# Fitting a nanobody to an acidic face of Imm1

The site on Imm1, an immunity protein from Bacteroidota, posed a mixed chemical problem: acidic side chains lay among aromatic and other nonpolar ones. A binder had to cover the greasy patches without stripping water from carboxylates and leaving them unpartnered.

Target sequence: MIGAQFLIEDFKSDSNINDYKPYFLDYEANINEYSNSGYFEYKNEEGGDITLFFVAVNGKFSLRYDDNIPNSSSEPSYYSIGNPDSINQIIDAGDENMIPLGSLLDADTAWLVINEFFEHPKQKSTSIKWVNAEQLDWDGVE

Starting nanobody: QVQLVESGGGLVQAEGSLRLSCLVSGDKFSFYTMGWYRQAPGKQREFVARIFWNGYTTYADSVRGRFTISKDNSKKTLYLQMGSLQPEDTAVYYCRLSSGRSYWGQGTQVTVSS

Backbone model:
Amino acid sequence: MIGAQFLIEDFKSDSNINDYKPYFLDYEANINEYSNSGYFEYKNEEGGDITLFFVAVNGKFSLRYDDNIPNSSSEPSYYSIGNPDSINQIIDAGDENMIPLGSLLDADTAWLVINEFFEHPKQKSTSIKWVNAEQLDWDGVE
Amino acid sequence: QVQLVESGGGLVQAEGSLRLSCLVSGDKFSFYTMGWYRQAPGKQREFVARIFWNGYTTYADSVRGRFTISKDNSKKTLYLQMGSLQPEDTAVYYCRLSSGRSYWGQGTQVTVSS
């Protein structure tokens, strides 16, 4: 069961992935003037959660995978890598929602990762490369 | 929805210190970028300090070395420790939370007398 905080909508604890498909795959027809971000959440039965955050920029999407399951051996946060050359270039995606420019994925790729999250939330997608969020250069952000 | 309530402002002498607090209601506190802004009379609101979801911080040049932003995830509270205060630091201070849209507090007045 995947929860969703989608744009300006109230949180839904049992979300339907098909409700979100038009935003990702037909972005220009579904632009929201008040929000460009949200998250999908898996609550682990034994405690903790895993969250997939998204931020939209001009029809591309930055994804962050946060694993907060207690005693996990992995680092807690990873950003998608769309373009490794700009992964350390932190930008303002609106309202100081700061993301790595290189984390932006094409719509089809982002949607594939989101589908995988709904099917297998405990496994970070192997369809893309990820970077440990703490290894990025946040110090130069203004 | 998210609500932000600032406290800790007041009147202080130059070279003095104040600590501002911002209590945040809502989910996912530890995952948002948050910051402090200020607005002096007749001026535009300006950035003071920011703390990212992962704990990294940035500061305006005018406050670097004097102010410290921090947060306490268990108390859902953002802090601004202000030291070596000067009259030009006089302003209304606002906390901000960014989650794809901005949420702002009502502001707290800081007045630094010479």

All structures and binding changes here were predicted by computation, not observed. Each candidate was built on the best design so far, called the reference. Numbering runs sequentially along each chain, and changed residues are always the binder's.

## CDR2 and its flanking contacts

Against the target, Tyr32 to Phe, Asn54 to Gln, Tyr56 to Ala and Arg96 to Lys made for a worse predicted binder. In the reference, Tyr56 lay against target Trp138, and Arg96 formed salt bridges with target Asp95 and Glu96. Losing the ring or the guanidinium may have hurt, but no reliable structure emerged to check.

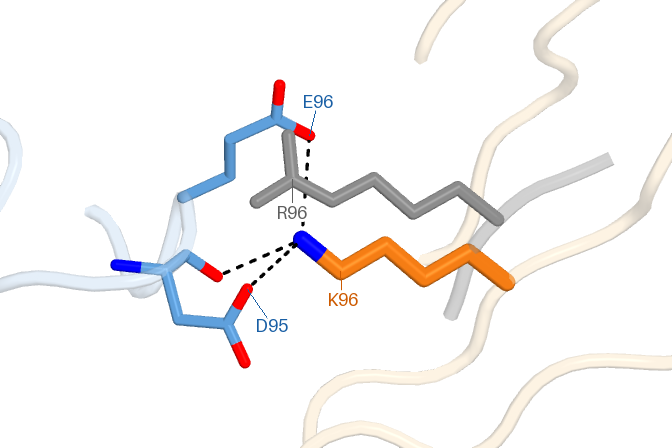
Arg96 to Lys beside target Asp95 and Glu96, with the old side chain gray, the new one orange and target residues blue. Each close-up shows one of several predicted models, with close polar atoms joined by dashes; the text goes by what most predictions agree on, which may be fewer bonds.

The next candidate combined Lys28 to Arg, Phe52 to Tyr, Trp53 to Phe and Thr58 to Ser. Relative to the reference, predicted affinity was lowered. Lys28 had paired with target Glu41 and Asp49, while Phe52 had covered target Met98, Trp138 and Val141. The changes were conservative, and the uncertain binding geometry singled out none of them.

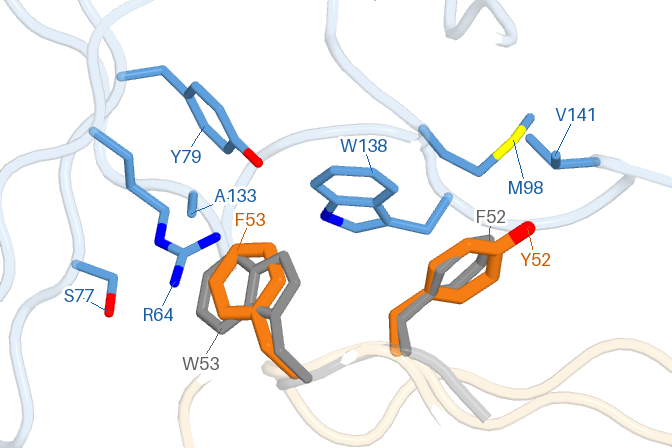
Trp53 to Phe and Phe52 to Tyr, with target Arg64, Tyr79, Met98 and Trp138.

The call for Phe31 to Tyr, Trp53 to Phe, Tyr56 to His and Thr58 to Ser was that predicted binding went up. Tyr31 added hydrogen bonds to target Asp49 and Asn68, His56 bonded to target Glu134 and Asp139, and Ser58 to the backbone of target Val141. Binder Phe53 kept the packing against target Arg64, Ser77, Tyr79 and Ala133 and also reached Trp138. Adding polar partners while preserving ring contacts plausibly helped, and all four changes entered the reference.

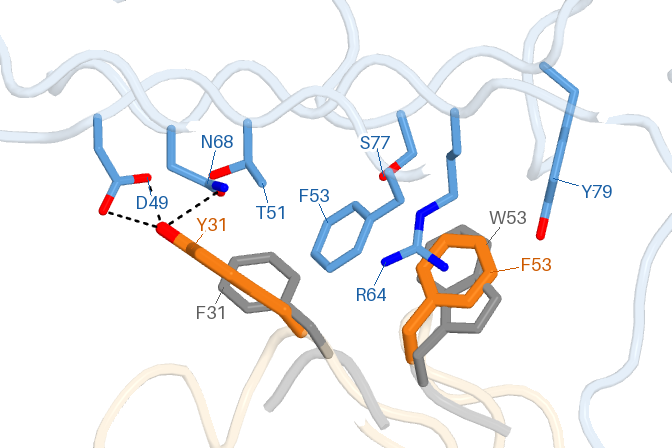
Trp53 to Phe and Phe31 to Tyr, with target Asp49, Arg64, Asn68 and Tyr79.

Modelled binding after Phe52 to Trp, Thr57 to Asn, Tyr59 to Phe and Ser102 to Asp deteriorated. The indole may have been too large for the patch under Phe52, and Asp102 put a negative charge where serine had grazed target Asp95. Without a dependable pose, both remained guesses.

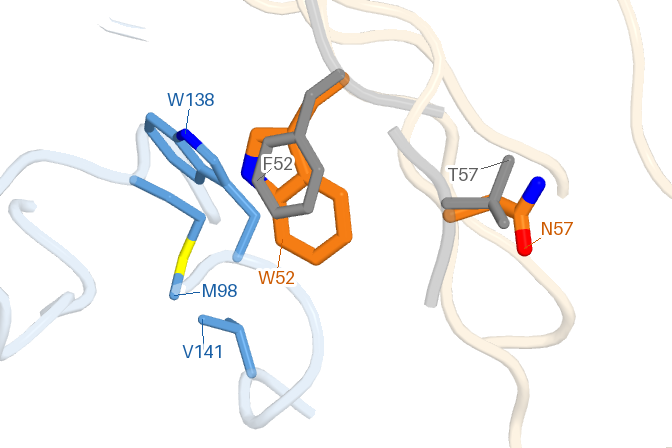
Phe52 to Trp and Thr57 to Asn, with target Met98, Trp138 and Val141.

Here Lys28 to Thr, Phe52 to Tyr, Thr57 to Ile and Ser102 to Asn lowered predicted binding. Thr28 gave up the lysine's salt bridges, Tyr52 lost target Val141, and binder Tyr31 lost its contacts with target Asp49 and Phe53. The gains, including a hydrogen bond from Asn102 to target Asp95, apparently did not compensate.

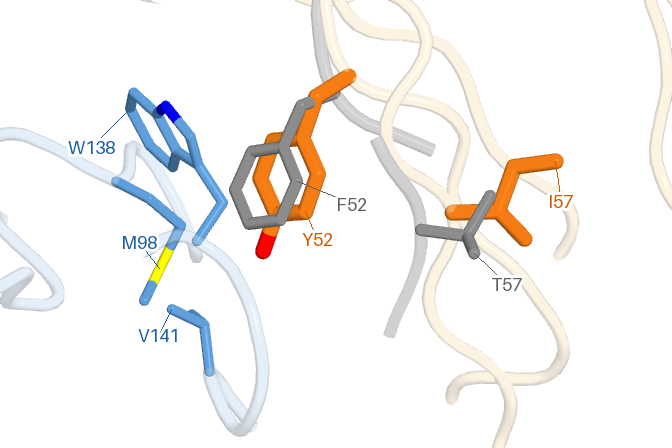
Phe52 to Tyr and Thr57 to Ile, with target Met98, Trp138 and Val141.

Phe52 to Gln, Phe53 to Gln, Ser58 to Val and Tyr59 to Arg made for a far worse binder in the prediction. The complex could not be placed reliably. Still, two packing rings had become polar amides and the Ser58 hydroxyl was gone, so CDR2 had probably lost much of its grip.

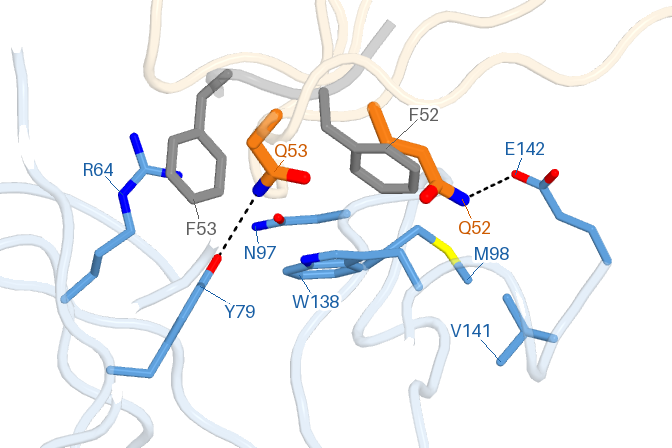
Phe53 to Gln and Phe52 to Gln, with target Arg64, Tyr79, Met98 and Trp138.

Consider Lys28 to Pro, Tyr32 to Trp, Phe52 to Met and Phe53 to Tyr. Computed affinity fell far below the reference. Proline could not replace the lysine's salt bridges and may have distorted CDR1, while methionine offered no flat face to target Trp138. No trustworthy structure was available to separate these possibilities.

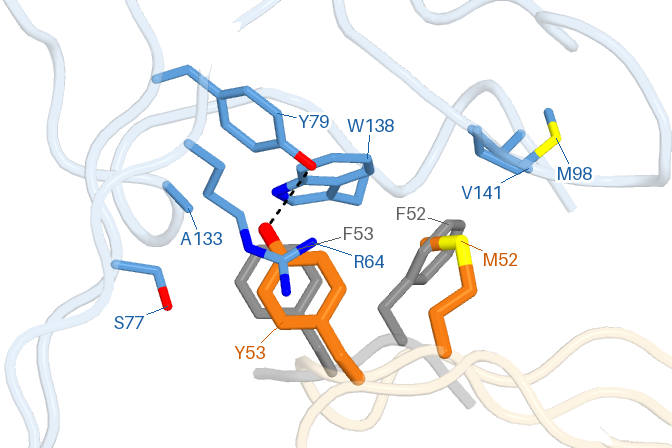
Phe53 to Tyr and Phe52 to Met, with target Arg64, Tyr79, Met98 and Trp138.

For Tyr32 to Glu, Phe53 to His, Asn54 to Phe and Arg96 to Thr, predicted binding was down. This candidate removed the salt bridge to target Asp95, added an acid facing an acidic site, and made a packing ring more polar. Any of these could have mattered, since the pose stayed unresolved.

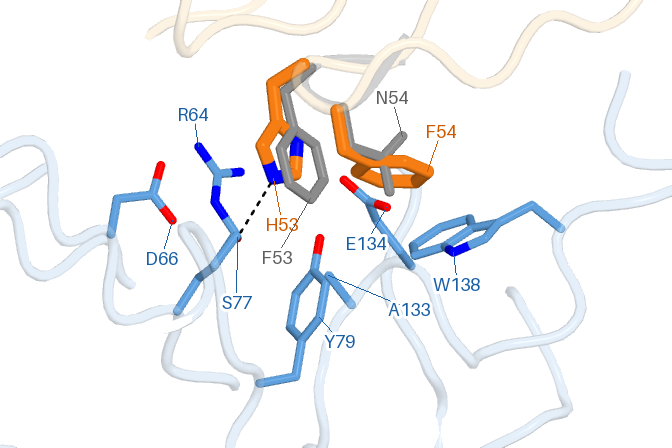
Phe53 to His and Asn54 to Phe, with target Arg64, Tyr79, Glu134 and Trp138.

## CDR3 and the target's Asp95 loop

Predicted binding after Ser98 to Gly improved, and the glycine was carried forward. Both residues only brushed the target loop around Asp95. Elsewhere, binder Arg50 gained contact with target Glu142 and binder Arg101 bonded to the backbone of target Leu7, although other contacts disappeared. Glycine may have let CDR3 settle differently, but its own contacts did not explain the gain.

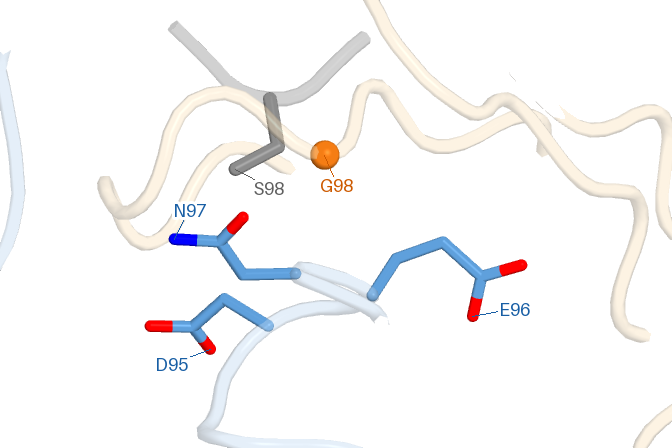
Ser98 to Gly beside target Asp95, Glu96 and Asn97.

Here Ser102 to Asn kept predicted binding about steady, and the reference retained serine. A hydrogen bond to target Asp95 gave way to a glancing contact, suggesting that this bond was worth little.

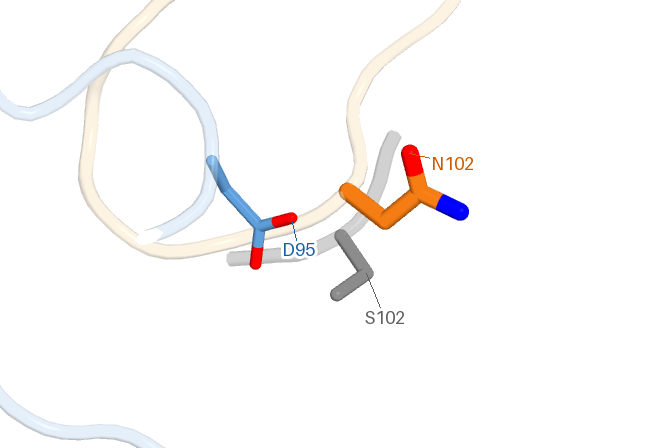
Ser102 to Asn beside target Asp95.

Against the target, Ser99 to Leu made for a worse modelled binder. Leucine gained packing against target Tyr39, but the backbone hydrogen bond to target Ser37 shifted to binder Gly100, and binder Arg101 lost its hold on target Leu7 and Ile8. The added bulk seemed to buy one contact at the expense of the loop's fit.

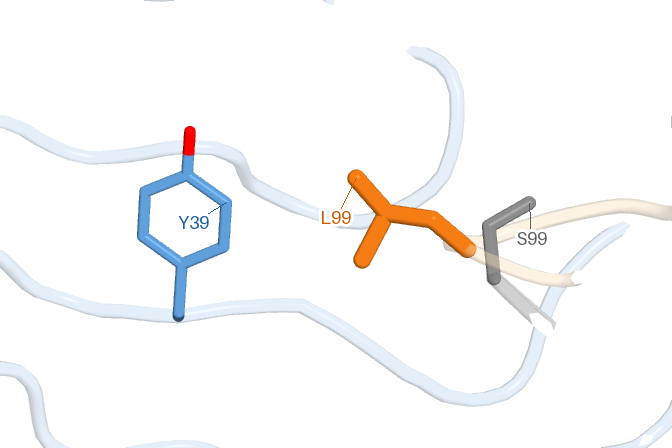
Ser99 to Leu beside target Tyr39.

Consider Arg96 to Gln. Relative to the reference, expected affinity was lowered. Glutamine still lay against target Glu96 but lost both the packing and the salt bridge with target Asp95, and nearby CDR3 contacts rearranged. As a lone change, it gave the clearest evidence that this acidic loop favored arginine, probably for its charge and reach.

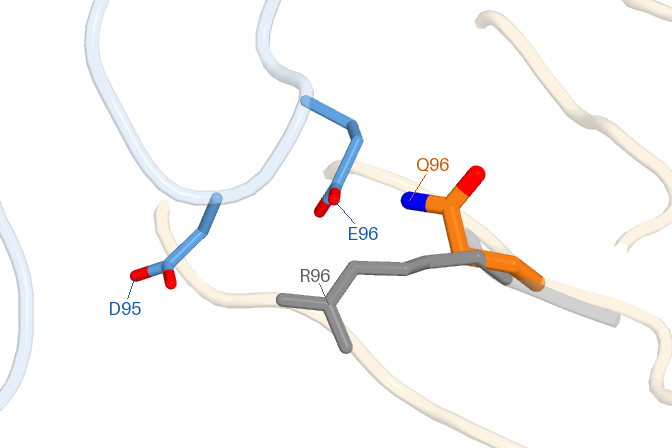
Arg96 to Gln beside target Asp95 and Glu96.

## CDR1 and the edges of the interface

The call for Met34 to Ile, Phe52 to Trp, Asn54 to Gly and Ser102 to Glu was that computed binding went down. Trp52 lost contact with target Trp138, Glu102 brought a like charge close to target Asp95, and binder Tyr31 lost hydrogen bonds to target Arg64 and Asn68. Poorer packing and repulsion were both plausible causes.

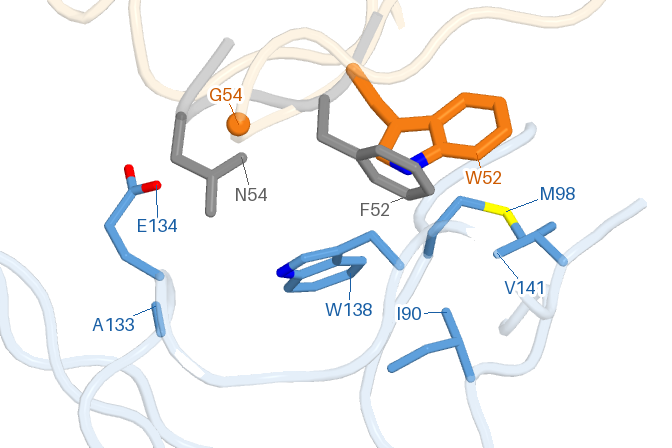
Phe52 to Trp and Asn54 to Gly, with target Met98, Glu134, Trp138 and Val141.

Predicted binding after Lys28 to Thr, Thr33 to Ser, Thr57 to Ile and Ser102 to Asn improved, and all four joined the reference. Thr28 lost the salt bridges but stayed against target Tyr39. Binder Tyr31 gained packing on that ring and a hydrogen bond to target Glu41, while releasing target Asn68. The other changed residues made little or no contact.

Three of these changes had fared worse alongside Phe52 to Tyr. That cast suspicion on Tyr52, although Ser33 and Gly98 also distinguished the two candidates.

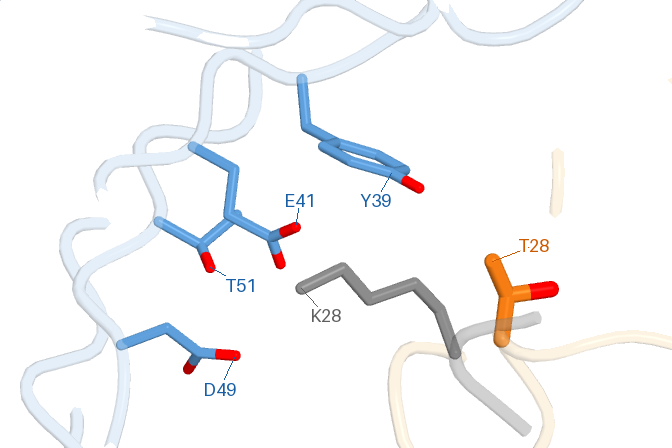
Lys28 to Thr, with target Tyr39, Glu41, Asp49 and Thr51.

Here Ser30 to Asn, Tyr32 to Phe, Arg101 to Lys and Tyr103 to Leu raised predicted binding, and all were kept. Phe32 held on to target Phe53 and added target Tyr39. Where Arg101 had by then only skimmed the surface, Lys101 hydrogen-bonded to target Ser35, Ser37 and the Leu7 backbone. Binder positions 30 and 103 made no lasting contact, so Phe32 and Lys101 were the likelier contributors, though neither was tested alone.

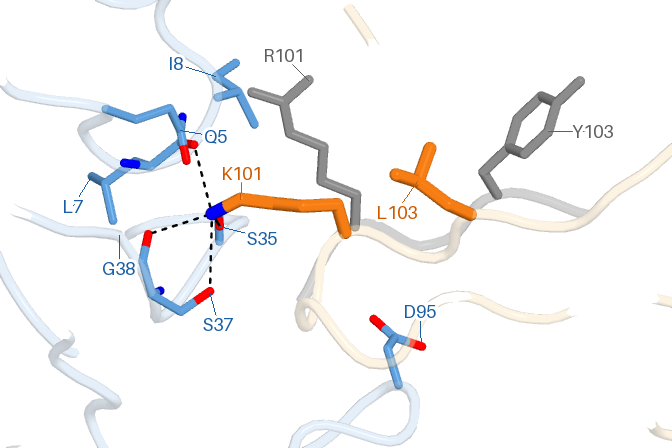
Arg101 to Lys and Tyr103 to Leu, with target Leu7, Ser35 and Ser37.

## The whole interface

That last candidate was the best overall, with a confidently modelled interface and far better predicted binding than the start.

Final sequence: QVQLVESGGGLVQAEGSLRLSCLVSGDTFNYFSMGWYRQAPGKQREFVARIFFNGHISYADSVRGRFTISKDNSKKTLYLQMGSLQPEDTAVYYCRLGSGKNLWGQGTQVTVSS

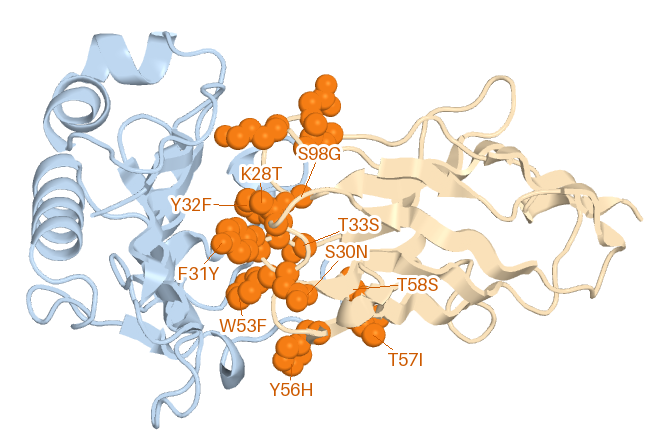
The final complex, with the target pale blue, the binder pale orange and side chains that differ from the start as orange spheres.

The predictions favored modestly sized aromatic rings on the target's nonpolar patches. In CDR2, Phe52 covered target Met98, Trp138 and Val141, and Phe53 lay against target Arg64, Tyr79 and Trp138. In CDR1, Tyr31 and Phe32 met target Tyr39 and Phe53.

They also favored well-placed partners for the acids: binder Arg96 for target Asp95, binder Arg50 and Tyr37 for target Glu96, binder His56 for target Glu134, and binder Tyr31 for target Glu41. Not every salt bridge was needed, as those of binder Lys28 proved dispensable. CDR3 did best with glycine at 98, a small serine at 99 and, as part of a group, a hydrogen-bonding lysine at 101.

The predictions argued most directly against neutralizing binder position 96 or putting a bulky leucine at 99. Acids at 102 and every replacement of Phe52 also accompanied weaker predicted binding, always among other changes, so both were worth avoiding on less certain evidence.